User: Which surface of the target does this nanobody cover? The target is the UPF0102 protein EDC37_107119 from Pectinatus.

Target sequence: MKKRNIGRLGENIAADYLRDCGYQILAMNYTAKCGEIDIIAKHEDLIVFVEVKTRKNSLYGTAAQAVDYRKQKKIIRTAYLYITLQQYDVSYRFDVIEIYYNFFGQYKLNHIEGAFEV

Starting nanobody: QVQLQESGGGLVQPGGSLRLSCAASGFFTDNSVLSWVRQAPGEGREWVSTIIVLFDDTFYADSVEGRFTIARDNVKNTLYLLMDSLKSDDTAVYYCARRIVIGGRASHFYWGQGTQVTVSS

A model of the two together, with the target as the first chain:
Amino acid sequence: MKKRNIGRLGENIAADYLRDCGYQILAMNYTAKCGEIDIIAKHEDLIVFVEVKTRKNSLYGTAAQAVDYRKQKKIIRTAYLYITLQQYDVSYRFDVIEIYYNFFGQYKLNHIEGAFEV
Amino acid sequence: QVQLQESGGGLVQPGGSLRLSCAASGFFTDNSVLSWVRQAPGEGREWVSTIIVLFDDTFYADSVEGRFTIARDNVKNTLYLLMDSLKSDDTAVYYCARRIVIGGRASHFYWGQGTQVTVSS
Repeated sequence: MKKRNIGRLGENIAADYLRDCGYQILAMNYTAKCGEIDIIAKHEDLIVFVEVKTRKNSLYGTAAQAVDYRKQKKIIRTAYLYITLQQYDVSYRFDVIEIYYNFFGQYKLNHIEGAFEV
Repeated sequence: QVQLQESGGGLVQPGGSLRLSCAASGFFTDNSVLSWVRQAPGEGREWVSTIIVLFDDTFYADSVEGRFTIARDNVKNTLYLLMDSLKSDDTAVYYCARRIVIGGRASHFYWGQGTQVTVSS
């Protein structure tokens, strides 16, 4: 049984989805002193910072827990540090990808573009 | 158009102190991310310190934490880097940088010309 790997599985599903949508994955599980970002991706000239939320045994489309303010702050801080290293004009966006597993082991994905802003 | 000009570099002995200044041609707004970056000869650019104005948060690279302090003065439109306990490894050209976030999606990056800091006995 792979229950403790469900979050890592969700991140891999999100990365594959992003690739299928034309995104380039720049980093997985990016870790800095101030926080972590699950996926950093690029679509054309846009850098997208993605938080992946995995829900077990939830119906697709039920109200998902929003990324709380403290988590958003950590993600923004970490993204700003990442961007500092780019040394050129950067367009960016913060997204959430929700993965809903049903009790049959199937999943559905919800991609929320611009889920939160600075 | 934002322009950034660094000053305050120089030659200093190990253990010494310097204060770098970065004069900006515009106000440091809440949507600014202000940074110091350095580049030693033959090396890539190394991030040193950042202040995120919106949160009033400061961050430091491990190599300088406890020795360097980033600060800003909005009245003078000046970013500072206070460097204490300088080591030879701190020898580099120091650049200030300003990133302006617009609408939460776009950012504009502005870069100074750099100021040389040399730490040698």

Expert: It covers a helix, the loop and strand that follow it, and a separate loop. The binder's CDR1 and CDR2 lie against the target helix around Lys73, Arg77, Tyr80 and Leu81, while CDR3 runs along target residues Tyr88 to Tyr92. At the separate loop, binder Asp62 and Glu65 form salt bridges with target Lys33. Numbering is sequential along each chain and follows no antibody scheme. Every structure and effect described here is computed, not measured.

User: I'm tempted to drop the design with binder Asp57 to Ser and Ala106 to Arg. Would I miss a better binder?

Expert: Yes, it is predicted to bind better and becomes the running best. Ser57 gives up a salt bridge with target Arg77, and Arg106, like the alanine, only grazes target Val90, Ser91 and Tyr92. The backbone of binder Gly104 gains a hydrogen bond to target Tyr92, which may help, but the changed residues' own contacts don't explain the gain.

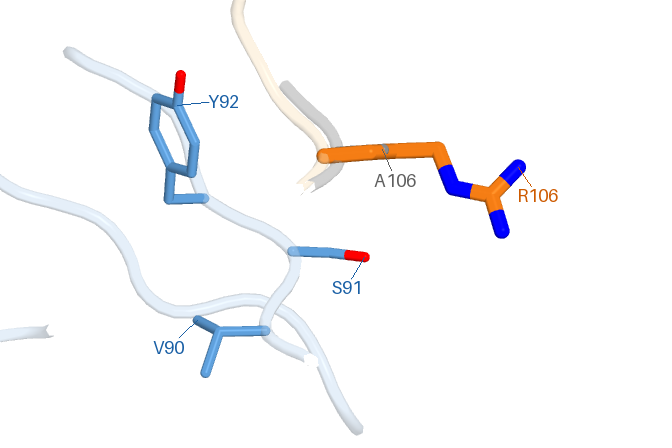
Binder Ala106 to Arg, with the old side chain in gray, the new one in orange, and target Val90, Ser91 and Tyr92 in blue. Each close-up shows one of several predicted models, with close polar atoms joined by dashes; a bond that most other predictions lack is treated as absent in the text.

User: Do binder Ile52 to Asp and Arg106 to Thr do anything to binding at all?

Expert: Yes, they greatly weaken predicted binding. Ile52 rests against target Arg77 and Tyr80 in the running best, while this design has no reliable pose. Burying a carboxylate there could be costly, though the loop change may contribute.

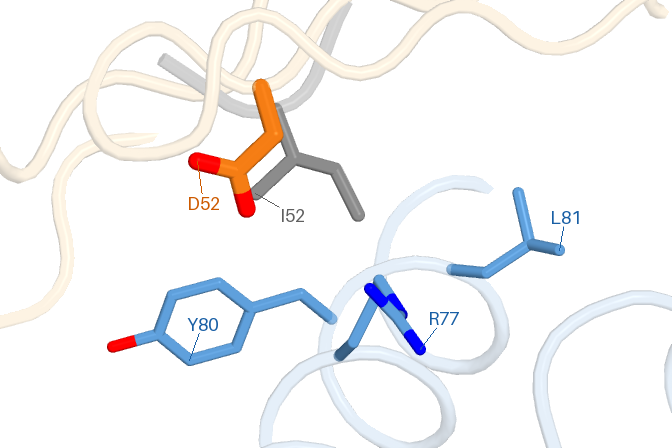
Binder Ile52 to Asp, laid onto the earlier design's pose beside target Arg77, Tyr80 and Leu81.

User: Do Ile102 to Gly and Phe109 to Ser strengthen the binder's hold on the target?

Expert: Yes, modelled binding strengthens, and both changes carry forward. Phe109 lay against target Gln87 and Tyr88. Serine loses that packing but keeps the backbone hydrogen bond to target Asp89 and adds another, and binder Arg99 and Arg106 also engage that aspartate. Gly102 brushes target Tyr92, where isoleucine had no steady partner. The polar network may outweigh the contacts that the rest of CDR3 loses with target Tyr92.

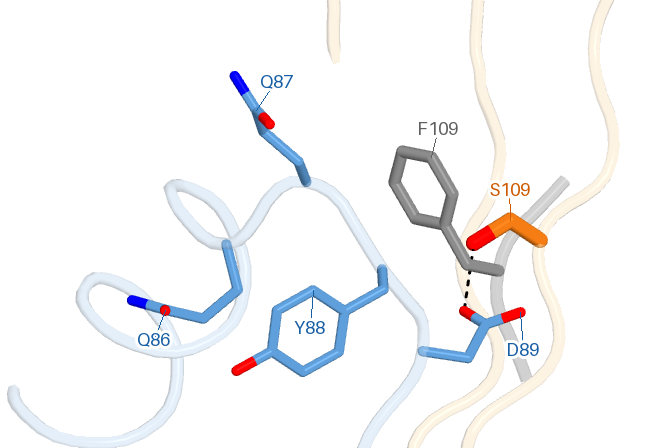
Binder Phe109 to Ser beside target Gln87, Tyr88 and Asp89.

User: Compared with the running best, does the binder with Val33 to Leu and Arg99 to Ile have improved binding?

Expert: Yes, predicted binding improves, making this the running best. The longer Leu33 settles against target Tyr80, which valine hardly reached. Ile99 trades arginine's contacts with target Ile83, Gln86 and Asp89 for packing against target Thr84. Binder Arg105 also regains its backbone pairing with target Tyr92, and binder Arg106 now hydrogen bonds to target Ser91. A better nonpolar fit on the helix is plausible, though neither change can take sole credit.

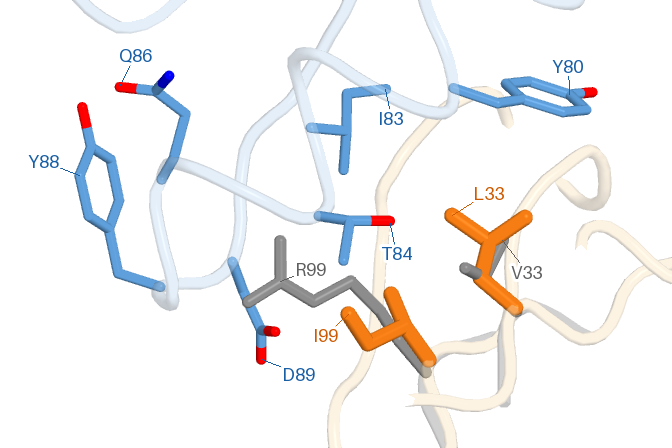
Binder Arg99 to Ile and Val33 to Leu beside target Tyr80, Ile83, Thr84 and Asp89.

User: If we introduce Val101 to Thr and Arg106 to Val, should we expect the binder to improve?

Expert: No, expect a large decline. Thr101 still meets target Tyr80, but brings a hydroxyl to a nonpolar contact. Val106 leaves target Ser91 for Asp89 and Val90, and the backbone pairing with target Tyr92 moves from binder Arg105 to Gly104. Either the added polarity or the shifted loop could be responsible.

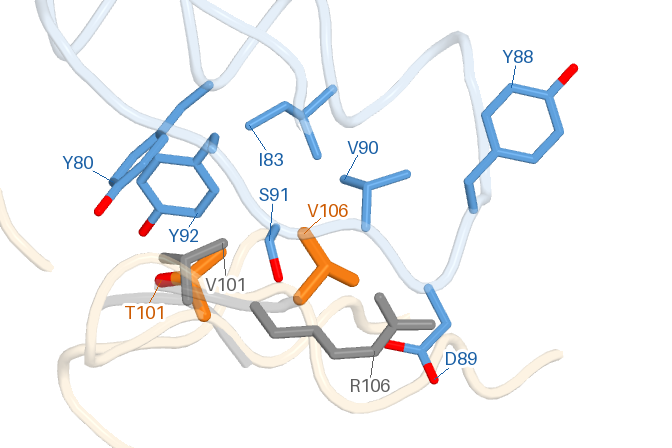
Binder Arg106 to Val and Val101 to Thr beside target Tyr80, Asp89, Val90 and Ser91.

User: Do binder Leu33 to Thr and Ser109 to Lys improve complementarity at the interface?

Expert: No, computed binding worsens. Thr33 exchanges packing against target Tyr80 for a hydrogen bond to target Thr84, which loses its contacts with binder Thr50 and Ile99. Lys109 reaches the backbone of target Ile83 and Gln86 but gives up one bond to target Asp89. The new hydrogen bonds apparently don't repay those losses.

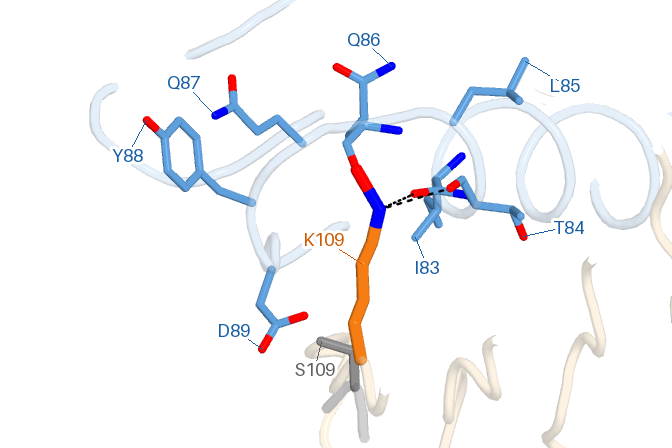
Binder Ser109 to Lys beside target Ile83, Gln86 and Asp89.

User: Would dropping the design with binder Leu54 to Pro and Ser57 to Ile mean missing a better binder?

Expert: No, drop it; predicted binding falls sharply, and no dependable pose emerges. Leu54 only skims target Tyr80 and Val118, as Ser57 does target Arg77, so lost contacts explain little. Proline restricts the backbone and might distort CDR2.

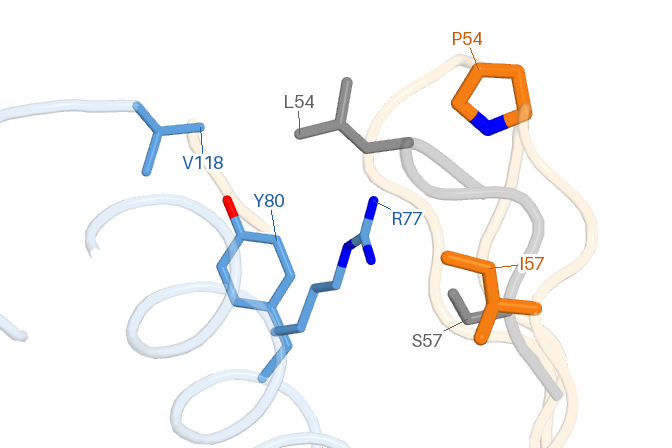
Binder Ser57 to Ile and Leu54 to Pro beside target Arg77, Tyr80 and Val118.

User: Do binder Phe55 to Tyr and Gly102 to Tyr have any effect on binding?

Expert: Yes, they are predicted to weaken it. Tyr55 keeps the ring's contacts with target Lys73, Ile76 and Arg77, while Tyr102 loses the backbone hydrogen bond that glycine makes to target Tyr92 in the running best. That loss may matter, though a cost from the new hydroxyl at 55 can't be excluded.

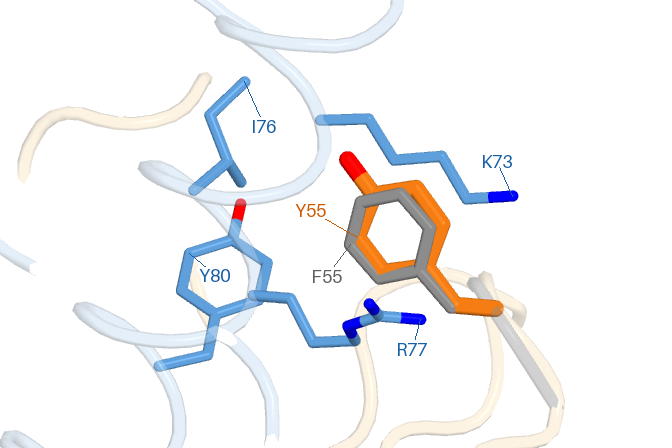
Binder Phe55 to Tyr beside target Lys73, Ile76 and Arg77.

User: Do binder Arg106 to Val and His108 to Leu strengthen binding?

Expert: No, modelled binding gets weaker. Val106 leaves target Ser91 to nestle among Ile83, Val90 and Tyr92, taking over the backbone pairing with target Val90 from binder Ser107. Leu108 loses histidine's faint contact with target Asp89. As in the other Val106 design, binder Gly104 replaces Arg105 opposite target Tyr92, suggesting a less favorable loop alignment.

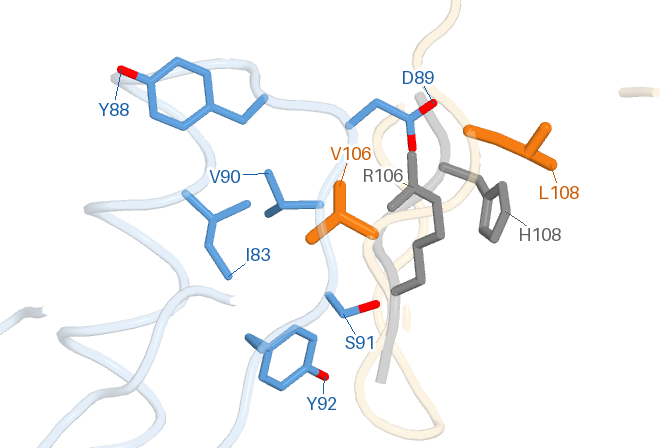
Binder Arg106 to Val and His108 to Leu beside target Ile83, Asp89, Val90 and Tyr92.

User: Against the running best, is binding improved with binder Phe59 to Tyr and Arg106 to Pro?

Expert: No, predicted binding declines. Phe59 touches target Cys34, Arg77 and Leu81, whereas tyrosine keeps only Cys34. Pro106 cannot supply arginine's hydrogen bond to target Ser91, and binder Arg105 loses its backbone pairing with target Tyr92. Both sites may share the cost.

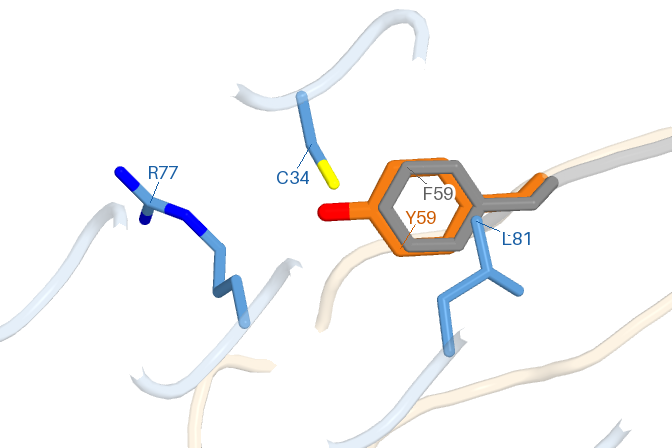
Binder Phe59 to Tyr beside target Cys34, Arg77 and Leu81.

User: Should we expect the binder to improve with Leu33 to Asp and Arg106 to Lys?

Expert: No, expect a steep decline. Asp33 abandons target Tyr80 and hydrogen bonds to target Thr84, as threonine did. Packing is also lost between binder Trp47 and target Leu81, and between binder Ile99 and target Thr84. Lys106 stays against target Ser91 without the hydrogen bond. A charge amid the helix packing is a likely liability.

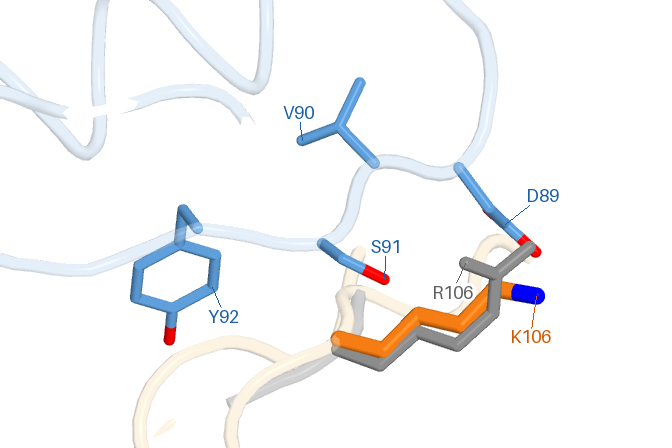
Binder Arg106 to Lys beside target Asp89, Val90 and Ser91.

User: Do binder Phe55 to Leu and Ser107 to Lys make the interface fit better?

Expert: No, computed binding is far worse, and the binder's placement is uncertain. In the running best, Phe55 covers target Lys73, Ile76 and Arg77, and Ser107 bonds to the backbone of target Val90 through both backbone and side chain. Leucine may cover less of the helix, and lysine may be too long for serine's role.

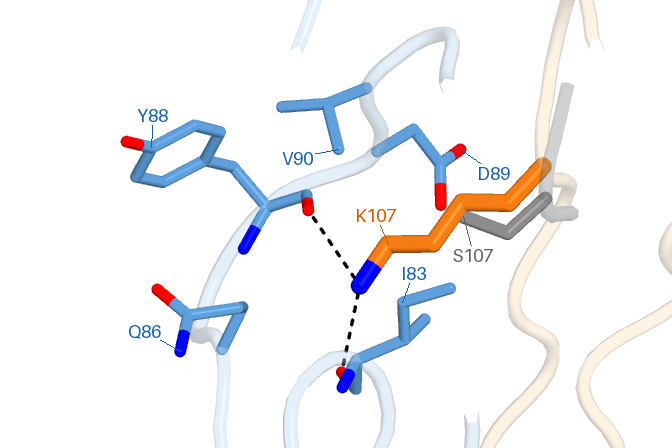
Binder Ser107 to Lys beside target Ile83, Asp89 and Val90.

User: If I leave out the design with binder Ser35 to Asp and Gly102 to Ser, am I losing a better binder?

Expert: No, binding is predicted to decline. Ser35 scarcely reaches target Thr84, while aspartate presses against it and hydrogen bonds to target Tyr88. However, binder Ile99 loses target Thr84, and the backbone bonds to target Tyr92 move from binder positions 102 and 105 to Gly103 and Gly104. The new contacts may be displacing better ones.

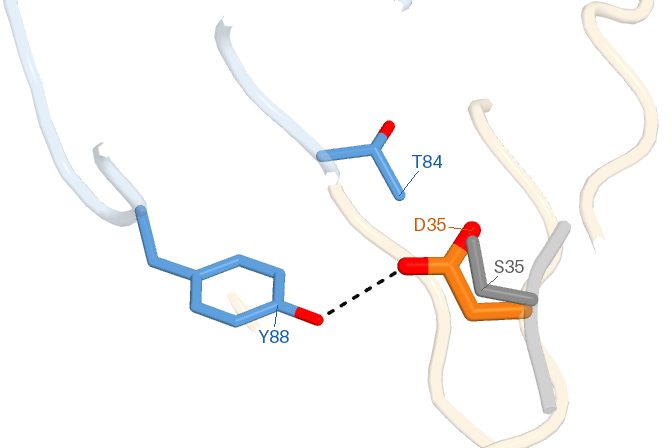
Binder Ser35 to Asp beside target Thr84 and Tyr88.

User: Does binding respond at all to binder Leu33 to Tyr and Ile99 to Arg?

Expert: Yes, it is predicted to weaken greatly, with no trustworthy pose. Leu33 and Ile99 sit against target Tyr80 and Thr84, respectively. Earlier designs accommodate Arg99 alongside Val33, so the bulky tyrosine, alone or together with arginine, may crowd this spot.

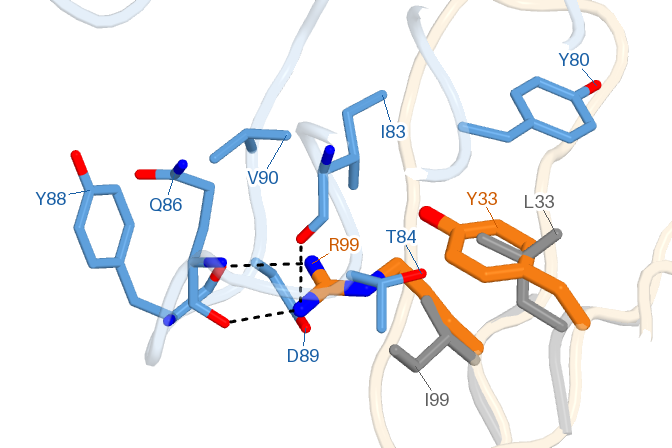
Binder Ile99 to Arg and Leu33 to Tyr beside target Tyr80, Ile83 and Thr84.

User: Is binding stronger with binder Phe55 to Ile and Ser107 to Tyr?

Expert: No, modelled binding is much weaker, and the pose is too uncertain to read contacts from. The design removes a ring from the target helix and adds one where a small serine bonds to target Val90. Either could spoil the fit.

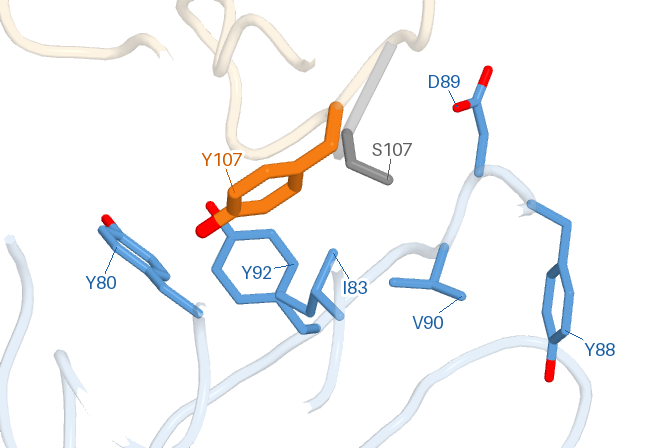
Binder Ser107 to Tyr, laid onto the earlier design's pose beside target Ile83, Val90 and Tyr92.

User: Does the binder with Phe55 to Ile and Arg105 to Ser improve on the running best?

Expert: No, predicted binding declines steeply. Ile55 retains target Arg77 but loses Lys73 and Ile76. Ser105 preserves the backbone pairing with target Tyr92, but lacks the packing and salt bridge that arginine makes with target Glu117. Both replacements seem too short to reach all the old partners.

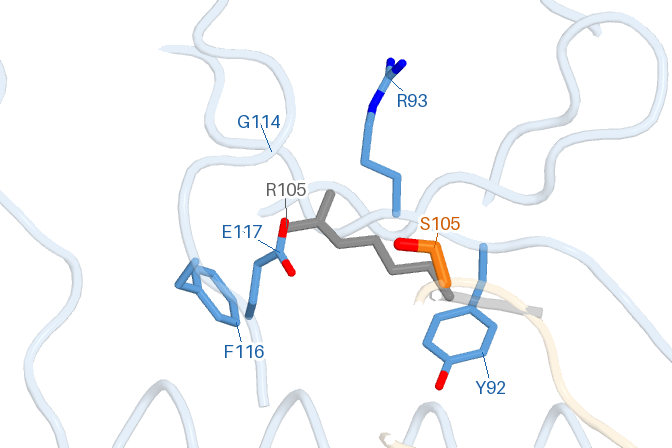
Binder Arg105 to Ser beside target Tyr92, Arg93 and Glu117.

User: If we introduce binder Leu33 to Trp and Ile52 to Tyr, is improvement likely?

Expert: No, expect a large decline. Trp33 extends beyond target Tyr80 to Leu81 and Thr84, but Tyr52 loses isoleucine's hold on target Arg77 and Tyr80. Binder Trp47, Thr50 and Phe55 also lose helix contacts, suggesting that the larger rings displace their neighbors.

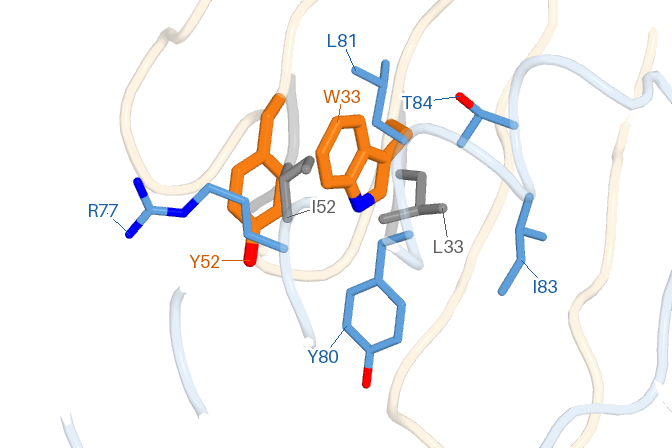
Binder Leu33 to Trp and Ile52 to Tyr beside target Arg77, Tyr80, Leu81 and Thr84.

User: Is complementarity better with binder Phe55 to Glu and Gly102 to Ile?

Expert: No, computed binding worsens greatly. Glu55 forms a salt bridge with target Arg77 but forfeits the ring's broad packing, and Ile102 loses the backbone bond to target Tyr92. Matching a charge apparently can't make up for both.

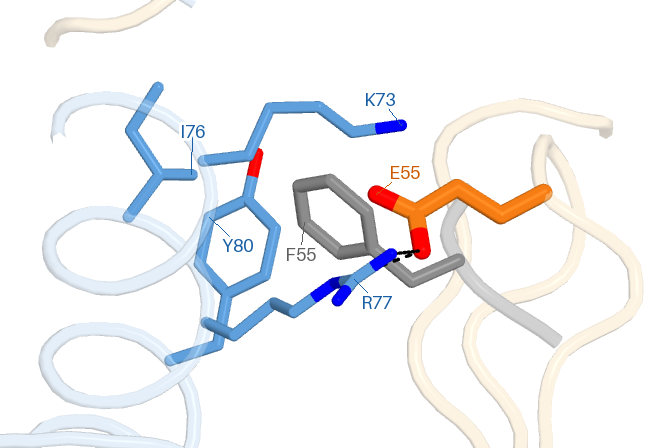
Binder Phe55 to Glu beside target Lys73, Ile76 and Arg77.

User: I'm inclined to drop binder Phe59 to Tyr with Val101 to Ser. Would I miss a better design?

Expert: No, drop it; predicted binding is far worse. Tyr59 keeps target Cys34 and Leu81 but loses Arg77. Ser101 still touches target Tyr80 and adds a hydrogen bond to target Tyr92, while binder Gly102 loses its own. Both designs with a hydroxyl at binder position 101 fall sharply, hinting at a nonpolar preference, though neither isolates it.

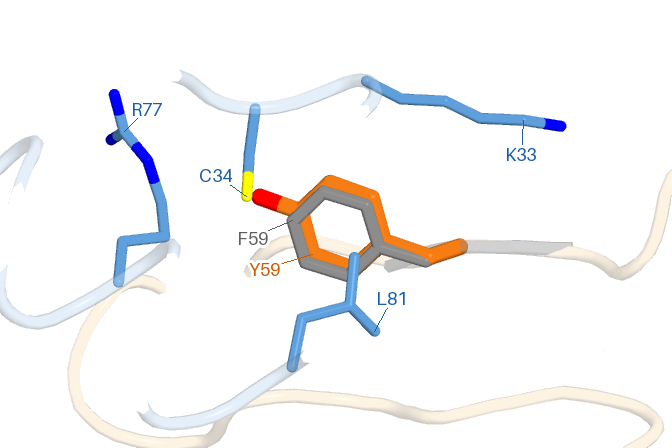
Binder Phe59 to Tyr beside target Lys33, Cys34, Arg77 and Leu81.

User: Which design ranks highest overall?

Expert: It is the binder carrying Val33 to Leu, Asp57 to Ser, Arg99 to Ile, Ile102 to Gly, Ala106 to Arg and Phe109 to Ser. It is predicted to bind far better than the start, and its interface is modelled with confidence.

Its sequence: QVQLQESGGGLVQPGGSLRLSCAASGFFTDNSLLSWVRQAPGEGREWVSTIIVLFDSTFYADSVEGRFTIARDNVKNTLYLLMDSLKSDDTAVYYCARIIVGGGRRSHSYWGQGTQVTVSS

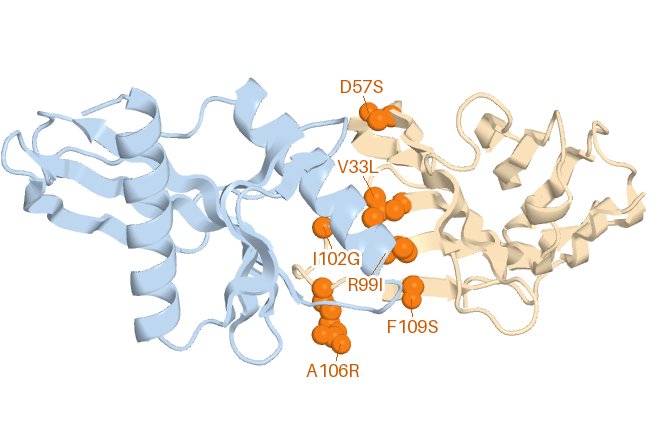
The whole final complex, with the target in pale blue, the binder in pale orange and the side chains that differ from the start as orange spheres.

User: What does this target want from a binder?

Expert: The changes come in pairs, so preferences at single positions are inferences. On the target helix, the predictions favor well-sized nonpolar side chains: binder Leu33, Ile52 and Val101 around target Tyr80, binder Ile99 on target Thr84, and binder Phe55 across target Lys73, Ile76 and Arg77. Binder Trp47, Thr50 and Phe59 extend that patch. Binder Asp62 and Glu65 pair with target Lys33, though no design tests them.

Along the target's loop and strand, the predictions favor a CDR3 that keeps its hydrogen bonds aligned. That means small residues at binder Gly102, Ser107 and Ser109, facing target Tyr92, Val90 and Asp89, with binder Arg105 and Arg106 reaching target Glu117 and Ser91.

They disfavor binders with polar or aromatic replacements at 33 and 52, a hydroxyl at 101, bulk at 102 or 107, valine at 106, proline at 54 or 106, or any of the tested substitutes for Phe55 and Phe59. They also weigh against adding a hydrogen bond or salt bridge at the expense of the packing on the helix.